User: The target is the DUF4254 domain-containing protein from Nocardia, possibly just one domain of it.

Target sequence: MLWFGHDLAVLHEKRLVGRGGTGPDTDPTSIVENKRRRIELVMAIDDWIVRNLPQHRLGATLHTETVGSVIDRLAEASVRAHHALMTLDANNEMLHSAWHHLAELSDAYDDLVRDVLAGRRRLPAW

Starting binder: MEREREREREREIRRELLYLRLGAVFALVFLMVKEAAERLKDPGIDPERAEELKESARRIFSSANKSMEENGLPTFDEEEFEAELERIR

Modelled complex:
Amino acid sequence: MLWFGHDLAVLHEKRLVGRGGTGPDTDPTSIVENKRRRIELVMAIDDWIVRNLPQHRLGATLHTETVGSVIDRLAEASVRAHHALMTLDANNEMLHSAWHHLAELSDAYDDLVRDVLAGRRRLPAW
Amino acid sequence: MEREREREREREIRRELLYLRLGAVFALVFLMVKEAAERLKDPGIDPERAEELKESARRIFSSANKSMEENGLPTFDEEEFEAELERIR
């Protein structure tokens, strides 16, 4: 599973650089292919979850977002926080907002995992 | 026997979900803090802004280390991490 998370982060990095530059990653075909690859990775994560995750307990609270979707958002937040660090002024509100957001999403993911494995939360079924 | 197999499977799943997170976050929060220290050496940084960045970094690092410990995995060096944070003004 490490490589799914990593590959999502790489795809977000390419997307972010492509928006700000004139390199090959700004081509419309590359943008569409990047999105397709991210969707495929999200689906692969969710397929693994369905096959491997134990059954939840009766009365578990429904979480409205899949693990693959949560990880995609986390990967994006990580890339944005790093990019903001490298490009924005140290006093820029957007830099600090990006790092705070990454911290919030990291905590939320860790809590989701604990709750799902304990049977207190269940994930959306397709 | 069935109980032990079930516990082992749960530990494997928990570990894989942690790895998924580490891959997504680029697994190098303290490297990001080292880069922050380099970029934030400017004496013009607002002390309140510097402290906000440090606190966010501590939160991300602490959460990751707690998860590593819960999975029986080697944790990131807390002393080294705090030393890097002290370089942010």
């Amino acid at each position: 599973m490490l490589w799914f998370g990593h590959d999502l982060a790489v795809l977000h990095e390419k997307r972010l650089v492509g928006r700000g530059g004139t390199g090959p990653d700004t081509d419309p075909t590359s943008i569409v292919e990047n999105k397709r690859r991210r969707i495929e990775l999200v689906m692969a994560i969710d397929d693994w979850i369905v096959r491997n995750l134990p059954q939840h307990r009766l009365g578990a609270t429904l979480h409205t977002e899949t693990v693959g979707s949560v990880i995609d958002r986390l990967a994006e937040a990580s890339v944005r926080a790093h990019h903001a660090l490298m490009t924005l002024d140290a006093n820029n509100e957007m830099l600090h907002s990006a790092w705070h957001h990454l911290a919030e999403l990291s905590d939320a993911y860790d809590d989701l995992v604990r709750d799902v494995l304990a049977g207190r939360r269940r994930l959306p079924a397709w | 026997m069935e109980r032990e197999r079930e516990r082992e499977r749960e530990r494997e799943i928990r570990r894989e979900l942690l790895y998924l997170r580490l891959g997504a976050v680029f697994a190098l929060v303290f490297l990001m803090v080292k880069e922050a220290a380099e970029r934030l050496k400017d004496p013009g940084i607002d002390p309140e802004r510097a402290e906000e960045l440090k606190e966010s970094a501590r939160r991300i690092f602490s959460s990751a280390n707690k998860s590593m410990e819960e999975n029986g995995l080697p944790t990131f060096d807390e002393e080294e991490f705090e030393a890097e944070l002290e370089r942010i003004r």

Model: All structures and binding effects here come from prediction, not laboratory measurement.

User: The first round changes binder Tyr19 to His and Arg49 to Tyr. Tyr19 packs on target Leu2, while Arg49 lies against target His96 and hydrogen-bonds to it. Is the pair enhancing, neutral or detrimental?

Model: Detrimental, as predicted, so the starting design remains the running best. His19 still meets Leu2, and Tyr49 rests on target Asn91 and His96 without the hydrogen bond. That loss or the smaller ring at 19 could be responsible.

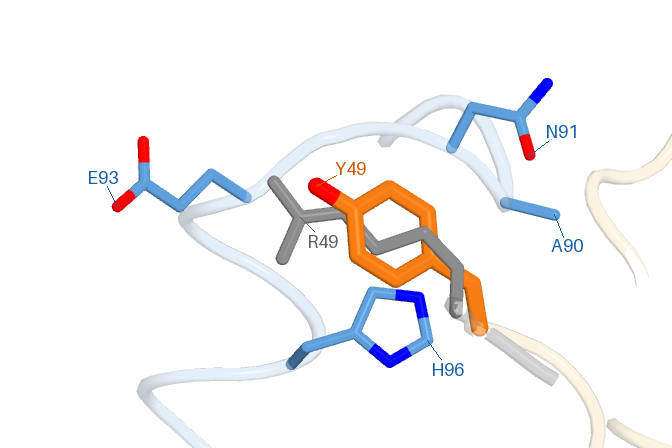
Binder Arg49 to Tyr near target Asn91 and His96, with the old side chain gray, the new one orange and target residues blue. Only one of the repeated predictions is pictured each time, with dashes for its possible hydrogen bonds; the text goes by what most predictions agree on, which may be fewer bonds.

User: Estimate the effect of binder Leu28 to Pro, at a loop position with no steady target contact.

Model: It likely improves binding, and joins the running best. Pro28 only grazes target Ser78, and binder Phe26 and Leu40 lose packing, so contacts don't explain the gain. Proline restricts the backbone and may steady the loop.

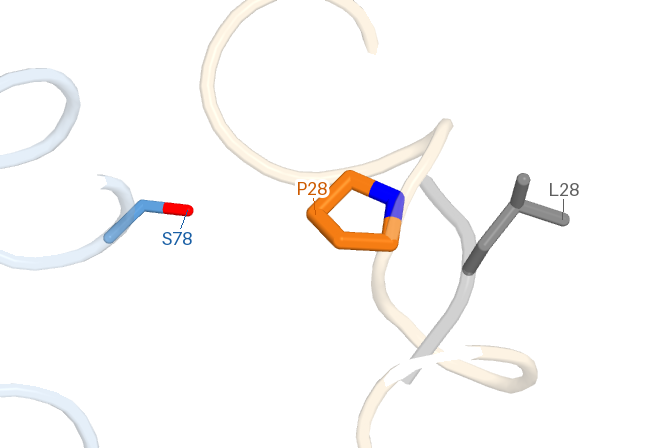
Binder Leu28 to Pro beside target Ser78.

User: Do Glu52 to Lys and Glu70 to Arg make a better binder? In its third helix, Glu52 brushes target His96 and Glu70 forms a salt bridge with target Arg114.

Model: No, a far worse one in the prediction. Lys52 has no steady contact. Arg70 pairs with target Asp110 but puts positive charge beside Arg114, and binder Ser63 loses its hydrogen bond to Asp110. Repulsion plausibly contributes.

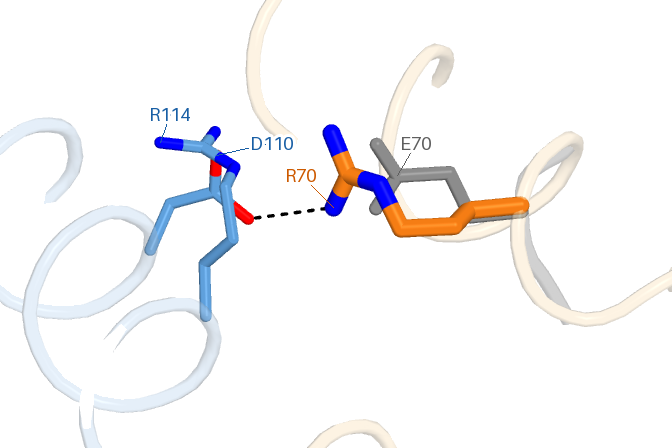
Binder Glu70 to Arg with target Asp110 and Arg114.

User: How would you classify binder Ala36 to Trp? This second-helix alanine sits against target Leu85 and Trp99.

Model: Detrimental to predicted affinity. Trp36 touches the same residues, while nearby packing shifts. A snug spot that suits a methyl group may accommodate a bulky ring poorly.

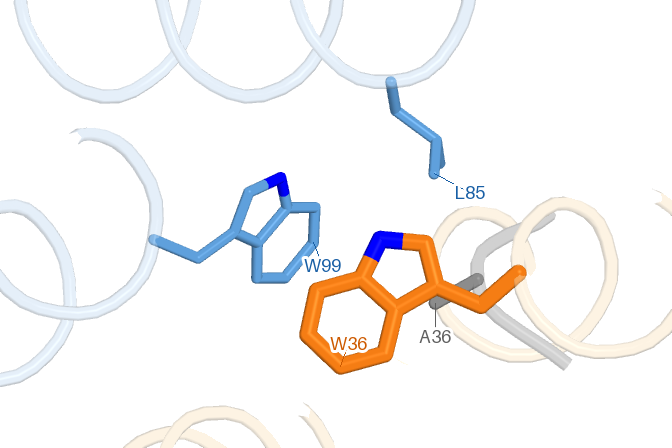
Binder Ala36 to Trp against target Leu85 and Trp99.

User: Estimate binder Leu22 to Ser, Glu35 to Gly and Glu52 to Asp together. Leu22 and Glu52 skim target Leu2 and His96, respectively. Glu35 hydrogen-bonds to target His82 and packs on Met86.

Model: They likely impair binding. Ser22 and Asp52 keep their faint contacts, but Gly35 only grazes target Leu85, and binder Glu70 loses its salt bridge. Glycine removes a bonding side chain and tends to loosen helices, making it one suspect.

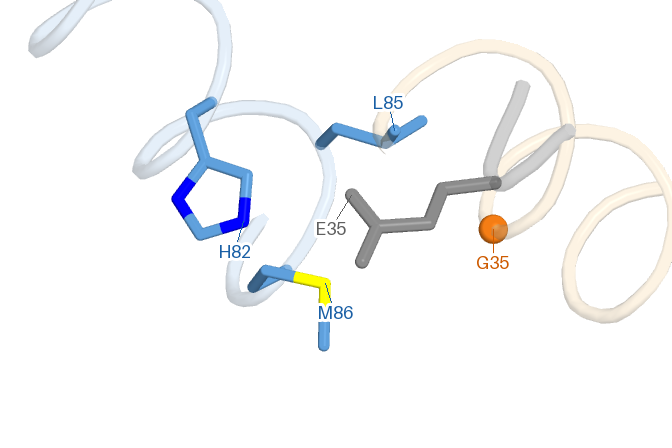
Binder Glu35 to Gly near target His82, Leu85 and Met86.

User: Is the binder better with Asp46 to Thr, Arg59 to Ile and Ser67 to Gln? Asp46 makes a backbone hydrogen bond with target Asn91. Arg59 packs along target Ala103, Glu104 and Asp107, pairing with Asp107's charge. Ser67 brushes target Asp110 and Arg114.

Model: No, it is predicted to be far worse. The model cannot place it confidently, so its contacts are unknown. Isoleucine cannot form Arg59's salt bridge, which may be part of the reason.

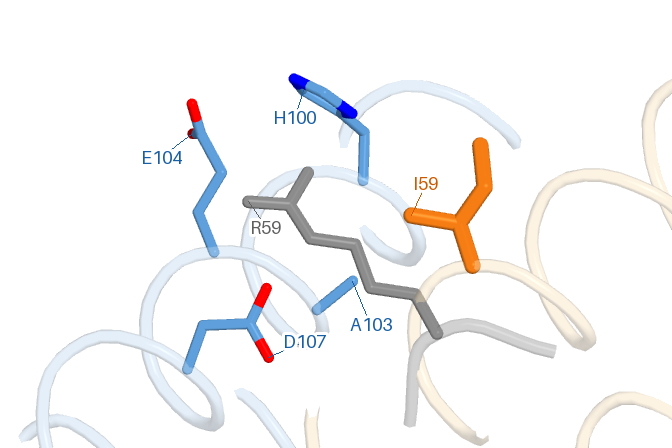
Binder Arg59 to Ile, laid onto the earlier design's pose, near target Ala103, Glu104 and Asp107.

User: Classify binder Arg21 to His with Ser56 to Gly. Arg21 rests on target Tyr109 and forms a salt bridge with Asp110, while Ser56 lies against target Trp99.

Model: Strongly detrimental, by prediction. His21 keeps Tyr109 and hydrogen-bonds to target Ser106, but the salt bridge goes. Gly56 leaves Trp99 and just reaches target Ala103. A shorter, mostly neutral histidine probably suits Asp110 poorly, though either mutation could matter.

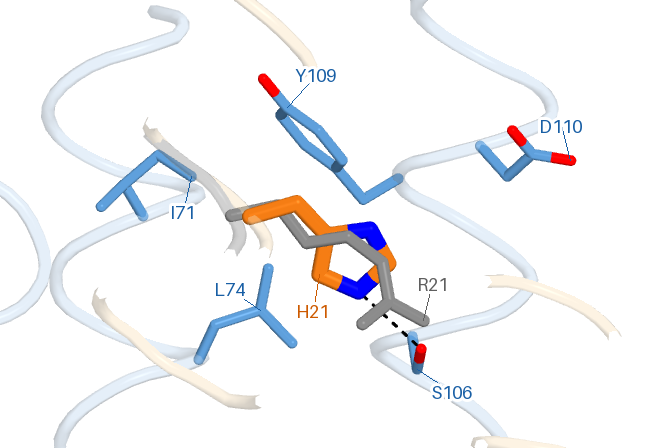
Binder Arg21 to His with target Ser106, Tyr109 and Asp110.

User: Estimate binder Arg59 to Ala alone, at the position that meets target Ala103, Glu104 and Asp107.

Model: It likely impairs binding severely. Ala59 holds no steady contact. This acidic patch appears to want a long, positive side chain, which also fits the isoleucine round.

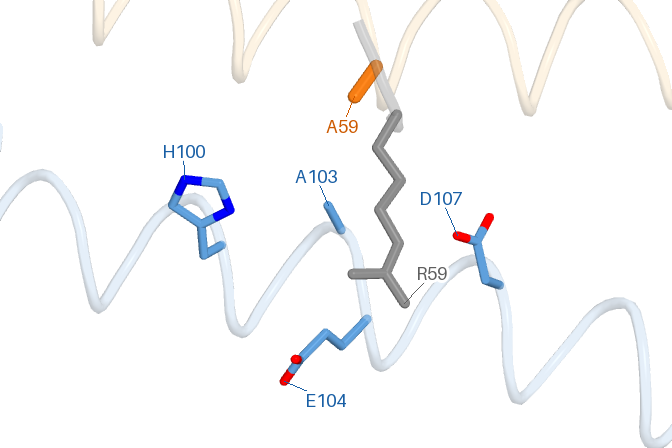
Binder Arg59 to Ala near target Ala103, Glu104 and Asp107.

User: Does Leu22 to Thr make a better binder? The first-helix leucine hardly reaches target Leu2.

Model: No, the model expects a worse one. Thr22 packs on Leu2, yet binder Arg59 and Lys66 lose contacts elsewhere. The local contact doesn't explain it, but threonine, like serine, favors helices less than leucine does.

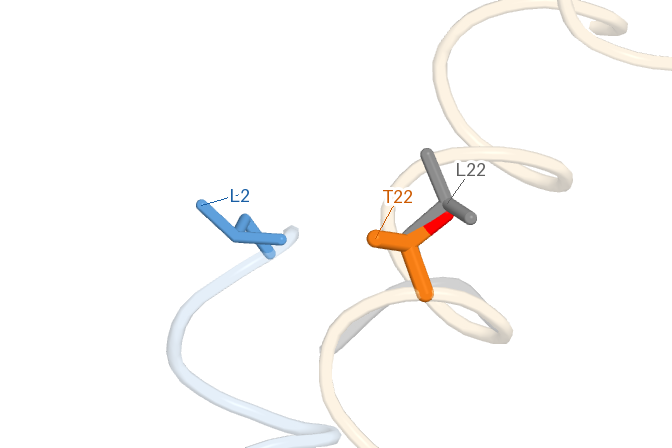
Binder Leu22 to Thr beside target Leu2.

User: Classify binder Glu52 to Asn with Ile60 to Phe. Glu52 skims target His96, and Ile60 nestles among target Trp99, Leu102 and Ala103.

Model: Strongly detrimental in the prediction, with no reliable binding arrangement. Phenylalanine may not fit isoleucine's hydrophobic niche, but Asn52 could contribute too.

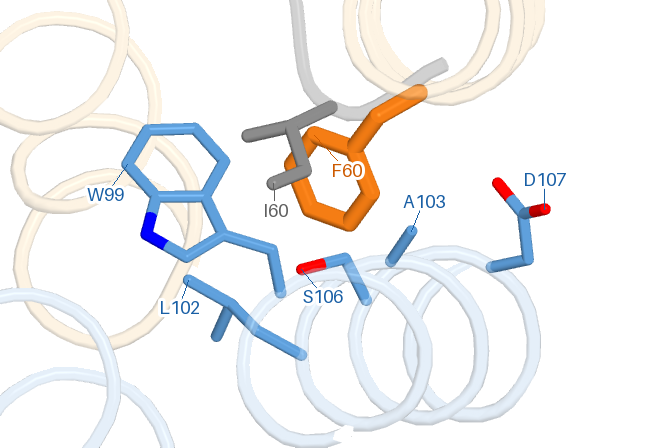
Binder Ile60 to Phe, laid onto the earlier design's pose, near target Trp99, Leu102 and Ala103.

User: Estimate binder Glu52 to Gln alone, again at that light contact with target His96.

Model: It likely impairs binding. Gln52 grazes His96 just as glutamate does, so the local contacts offer no explanation. Charge alone would not account for every variant here, since aspartate also appears in a losing design.

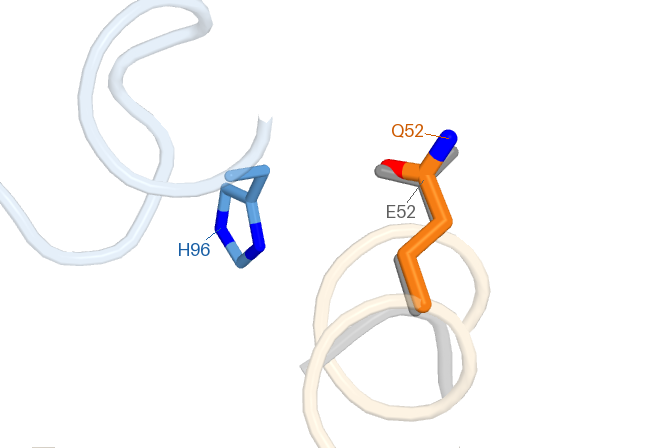
Binder Glu52 to Gln beside target His96.

User: Do Gly23 to Arg, Leu53 to Thr and Lys66 to Gln make a better binder? Gly23 shares a backbone hydrogen bond with target His6, Leu53 packs on target Trp99, and Lys66 lies against the similarly charged target Arg114.

Model: No, a far worse one is predicted, and its placement is uncertain. Threonine would offer Trp99 less hydrophobic surface, but the three effects cannot be separated.

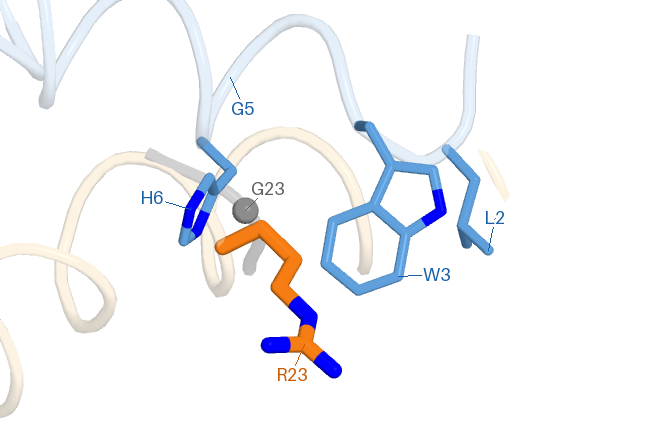
Binder Gly23 to Arg near target Leu2, Trp3, Gly5 and His6.

User: Classify binder Asp46 to Glu, Arg49 to Lys and Ile60 to Glu. Asp46 bonds to target Asn91, Arg49 meets target Glu93 and His96, and Ile60 contacts target Trp99, Leu102 and Ala103.

Model: Strongly detrimental to modelled binding, with no dependable pose. Two mutations conserve charge, while Glu60 would introduce one into a hydrophobic niche. That makes it the likeliest cause, though it is not isolated.

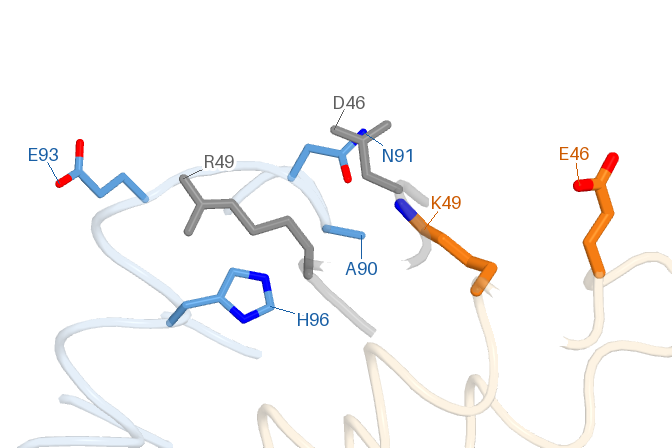
Binder Arg49 to Lys and Asp46 to Glu, laid onto the earlier design's pose, near target Asn91, Glu93 and His96.

User: Estimate binder Ile13 to Leu, Leu17 to Val and Gly23 to Thr. Ile13 packs on target Trp48, Asn52 and Leu53. Leu17 touches target Val113 and makes a backbone hydrogen bond with Tyr109. Gly23 bonds to target His6.

Model: They likely impair binding severely, and no trustworthy complex emerges. Valine and threonine branch close to the backbone, which may disturb the first helix or its fit.

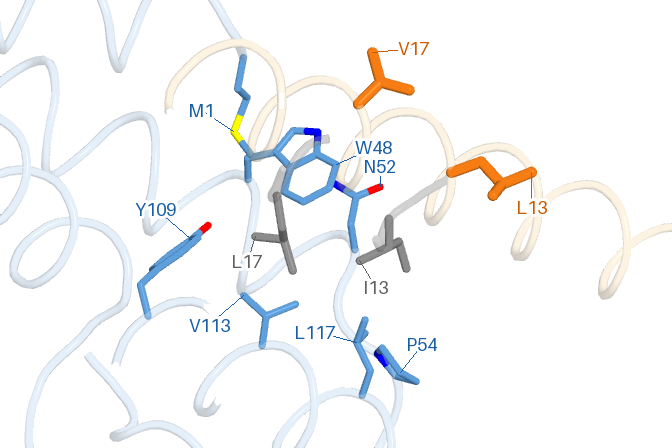
Binder Leu17 to Val and Ile13 to Leu, laid onto the earlier design's pose, near target Trp48, Asn52, Tyr109 and Val113.

User: Is the binder better with Ile13 to Ala, Ala24 to Leu and Ser56 to Phe? On the target, Ile13 meets Trp48, Asn52 and Leu53, Ala24 meets Gly5 and Ala75, and Ser56 meets Trp99.

Model: No, it is computed to be far worse. Ala13 loses Trp48. Leu24 adds a backbone hydrogen bond with target Ser78, and Phe56 spreads across target His96, Trp99 and His100. The added bulk may displace the helices, since binder Glu16, Tyr19 and Leu20 each lose a contact.

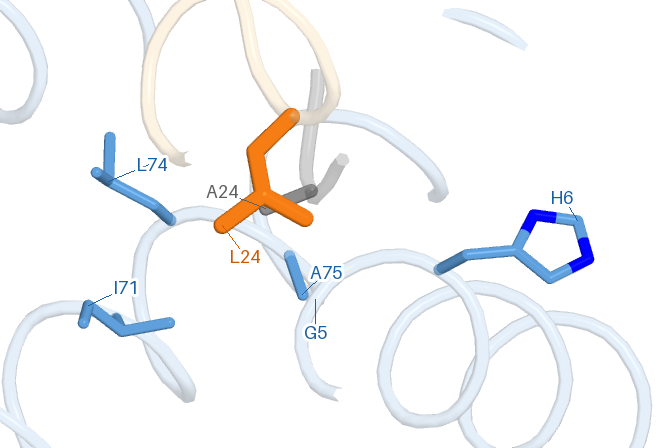
Binder Ala24 to Leu near target Gly5 and Ala75.

User: Classify binder Arg49 to Tyr with Ala57 to Met. Arg49 packs on target Glu93 and His96, hydrogen-bonding to the latter, and Ala57 touches target Trp99.

Model: Enhancing, according to the prediction, so both enter the running best. Tyr49 lies on target Asn91 and His96, this time keeping the backbone hydrogen bond. Met57 packs on Trp99, and its flexible hydrophobic chain may cover the ring better. Tyr49 also appears in a losing pair, so its own contribution is unclear.

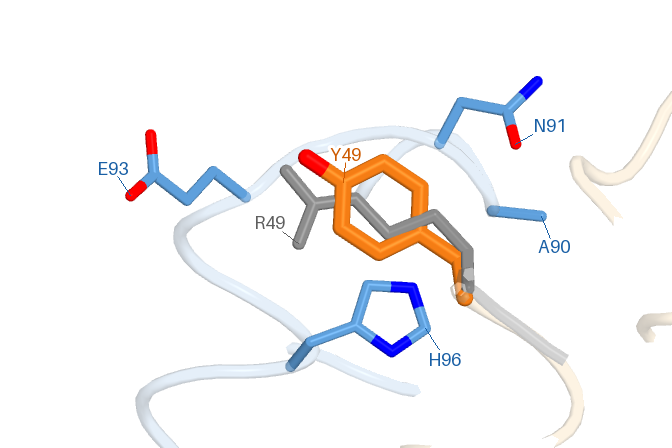
Binder Arg49 to Tyr near target Asn91, Glu93 and His96.

User: Estimate binder Arg9 to Met, Glu10 to Ser and Gly23 to Gln. Arg9 has no steady contact, Glu10 brushes target Leu117, and Gly23 has its backbone bond to target His6.

Model: They likely improve binding, and all three join the running best. Met9 grazes target Asn52, and Ser10 has no steady partner. Gln23 hydrogen-bonds to the backbone of target Leu2, Gly5 and His6 and packs on Trp3, Gly5 and His6. Its amide can both donate and accept hydrogen bonds, unlike arginine's tip, and reaches farther than threonine. It plausibly drives the gain, though it is untested alone.

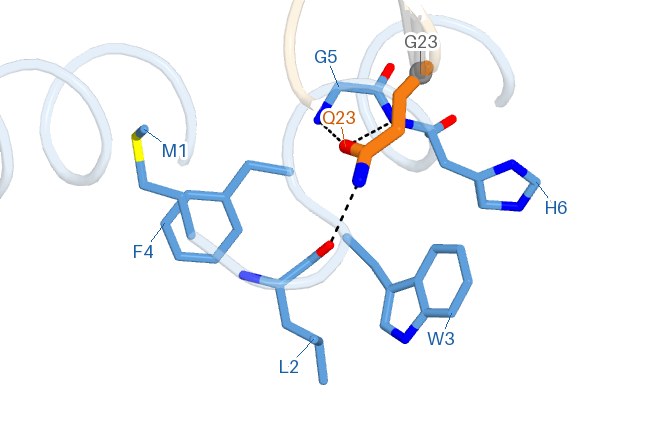
Binder Gly23 to Gln with target Leu2, Trp3, Gly5 and His6.

User: Does Arg14 to Glu make a better binder? This first-helix arginine rests on target Leu117.

Model: No, a worse one is expected. Glu14 still meets Leu117, while binder Ser63 loses a hydrogen bond to target Asp107. The local packing doesn't explain the drop, though the charge reversal may matter.

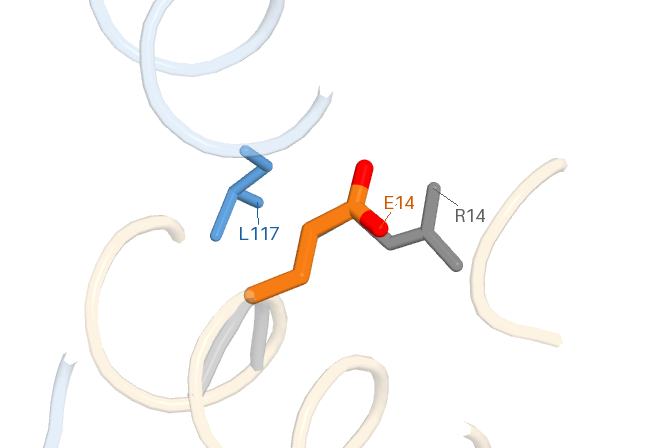
Binder Arg14 to Glu beside target Leu117.

User: Which design is best overall?

Model: The one carrying Arg9 to Met, Glu10 to Ser, Gly23 to Gln, Leu28 to Pro, Arg49 to Tyr and Ala57 to Met. It is predicted to bind far better than the start, with a confidently modelled interface.

Final binder: MEREREREMSREIRRELLYLRLQAVFAPVFLMVKEAAERLKDPGIDPEYAEELKESMRRIFSSANKSMEENGLPTFDEEEFEAELERIR

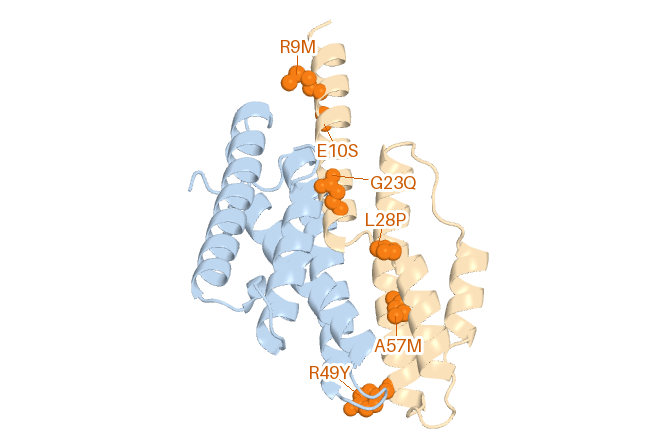
The final complex, with the target pale blue, the binder pale orange and side chains that differ from the start as orange spheres.

User: What does this target want from a binder?

Model: The predictions favor hydrophobic packing flanked by matched charges. Binder Ile13, Leu17 and Leu20 cover target Trp48, Val113 and Ile71, respectively, while binder Met32, Leu53, Met57 and Ile60 surround target Trp99. Binder Arg59 pairs with target Asp107 and has the clearest support from a single mutation. Binder Arg21 pairs with target Asp110, and binder Glu70 with target Arg114.

The favored design also has glutamine at 23 to bond with the target's N-terminal backbone, proline in the loop at 28, tyrosine at 49 against target His96, and a small residue at 36.

The predictions argue against shortening binder Arg59, enlarging Ala36, or replacing Arg14, Leu22 or Glu52 with the residues tried. With less certainty, because these mutations come in groups, they also disfavor breaking the other salt bridges, placing a ring or a charge at binder position 60, and putting glycine into the binder's helices.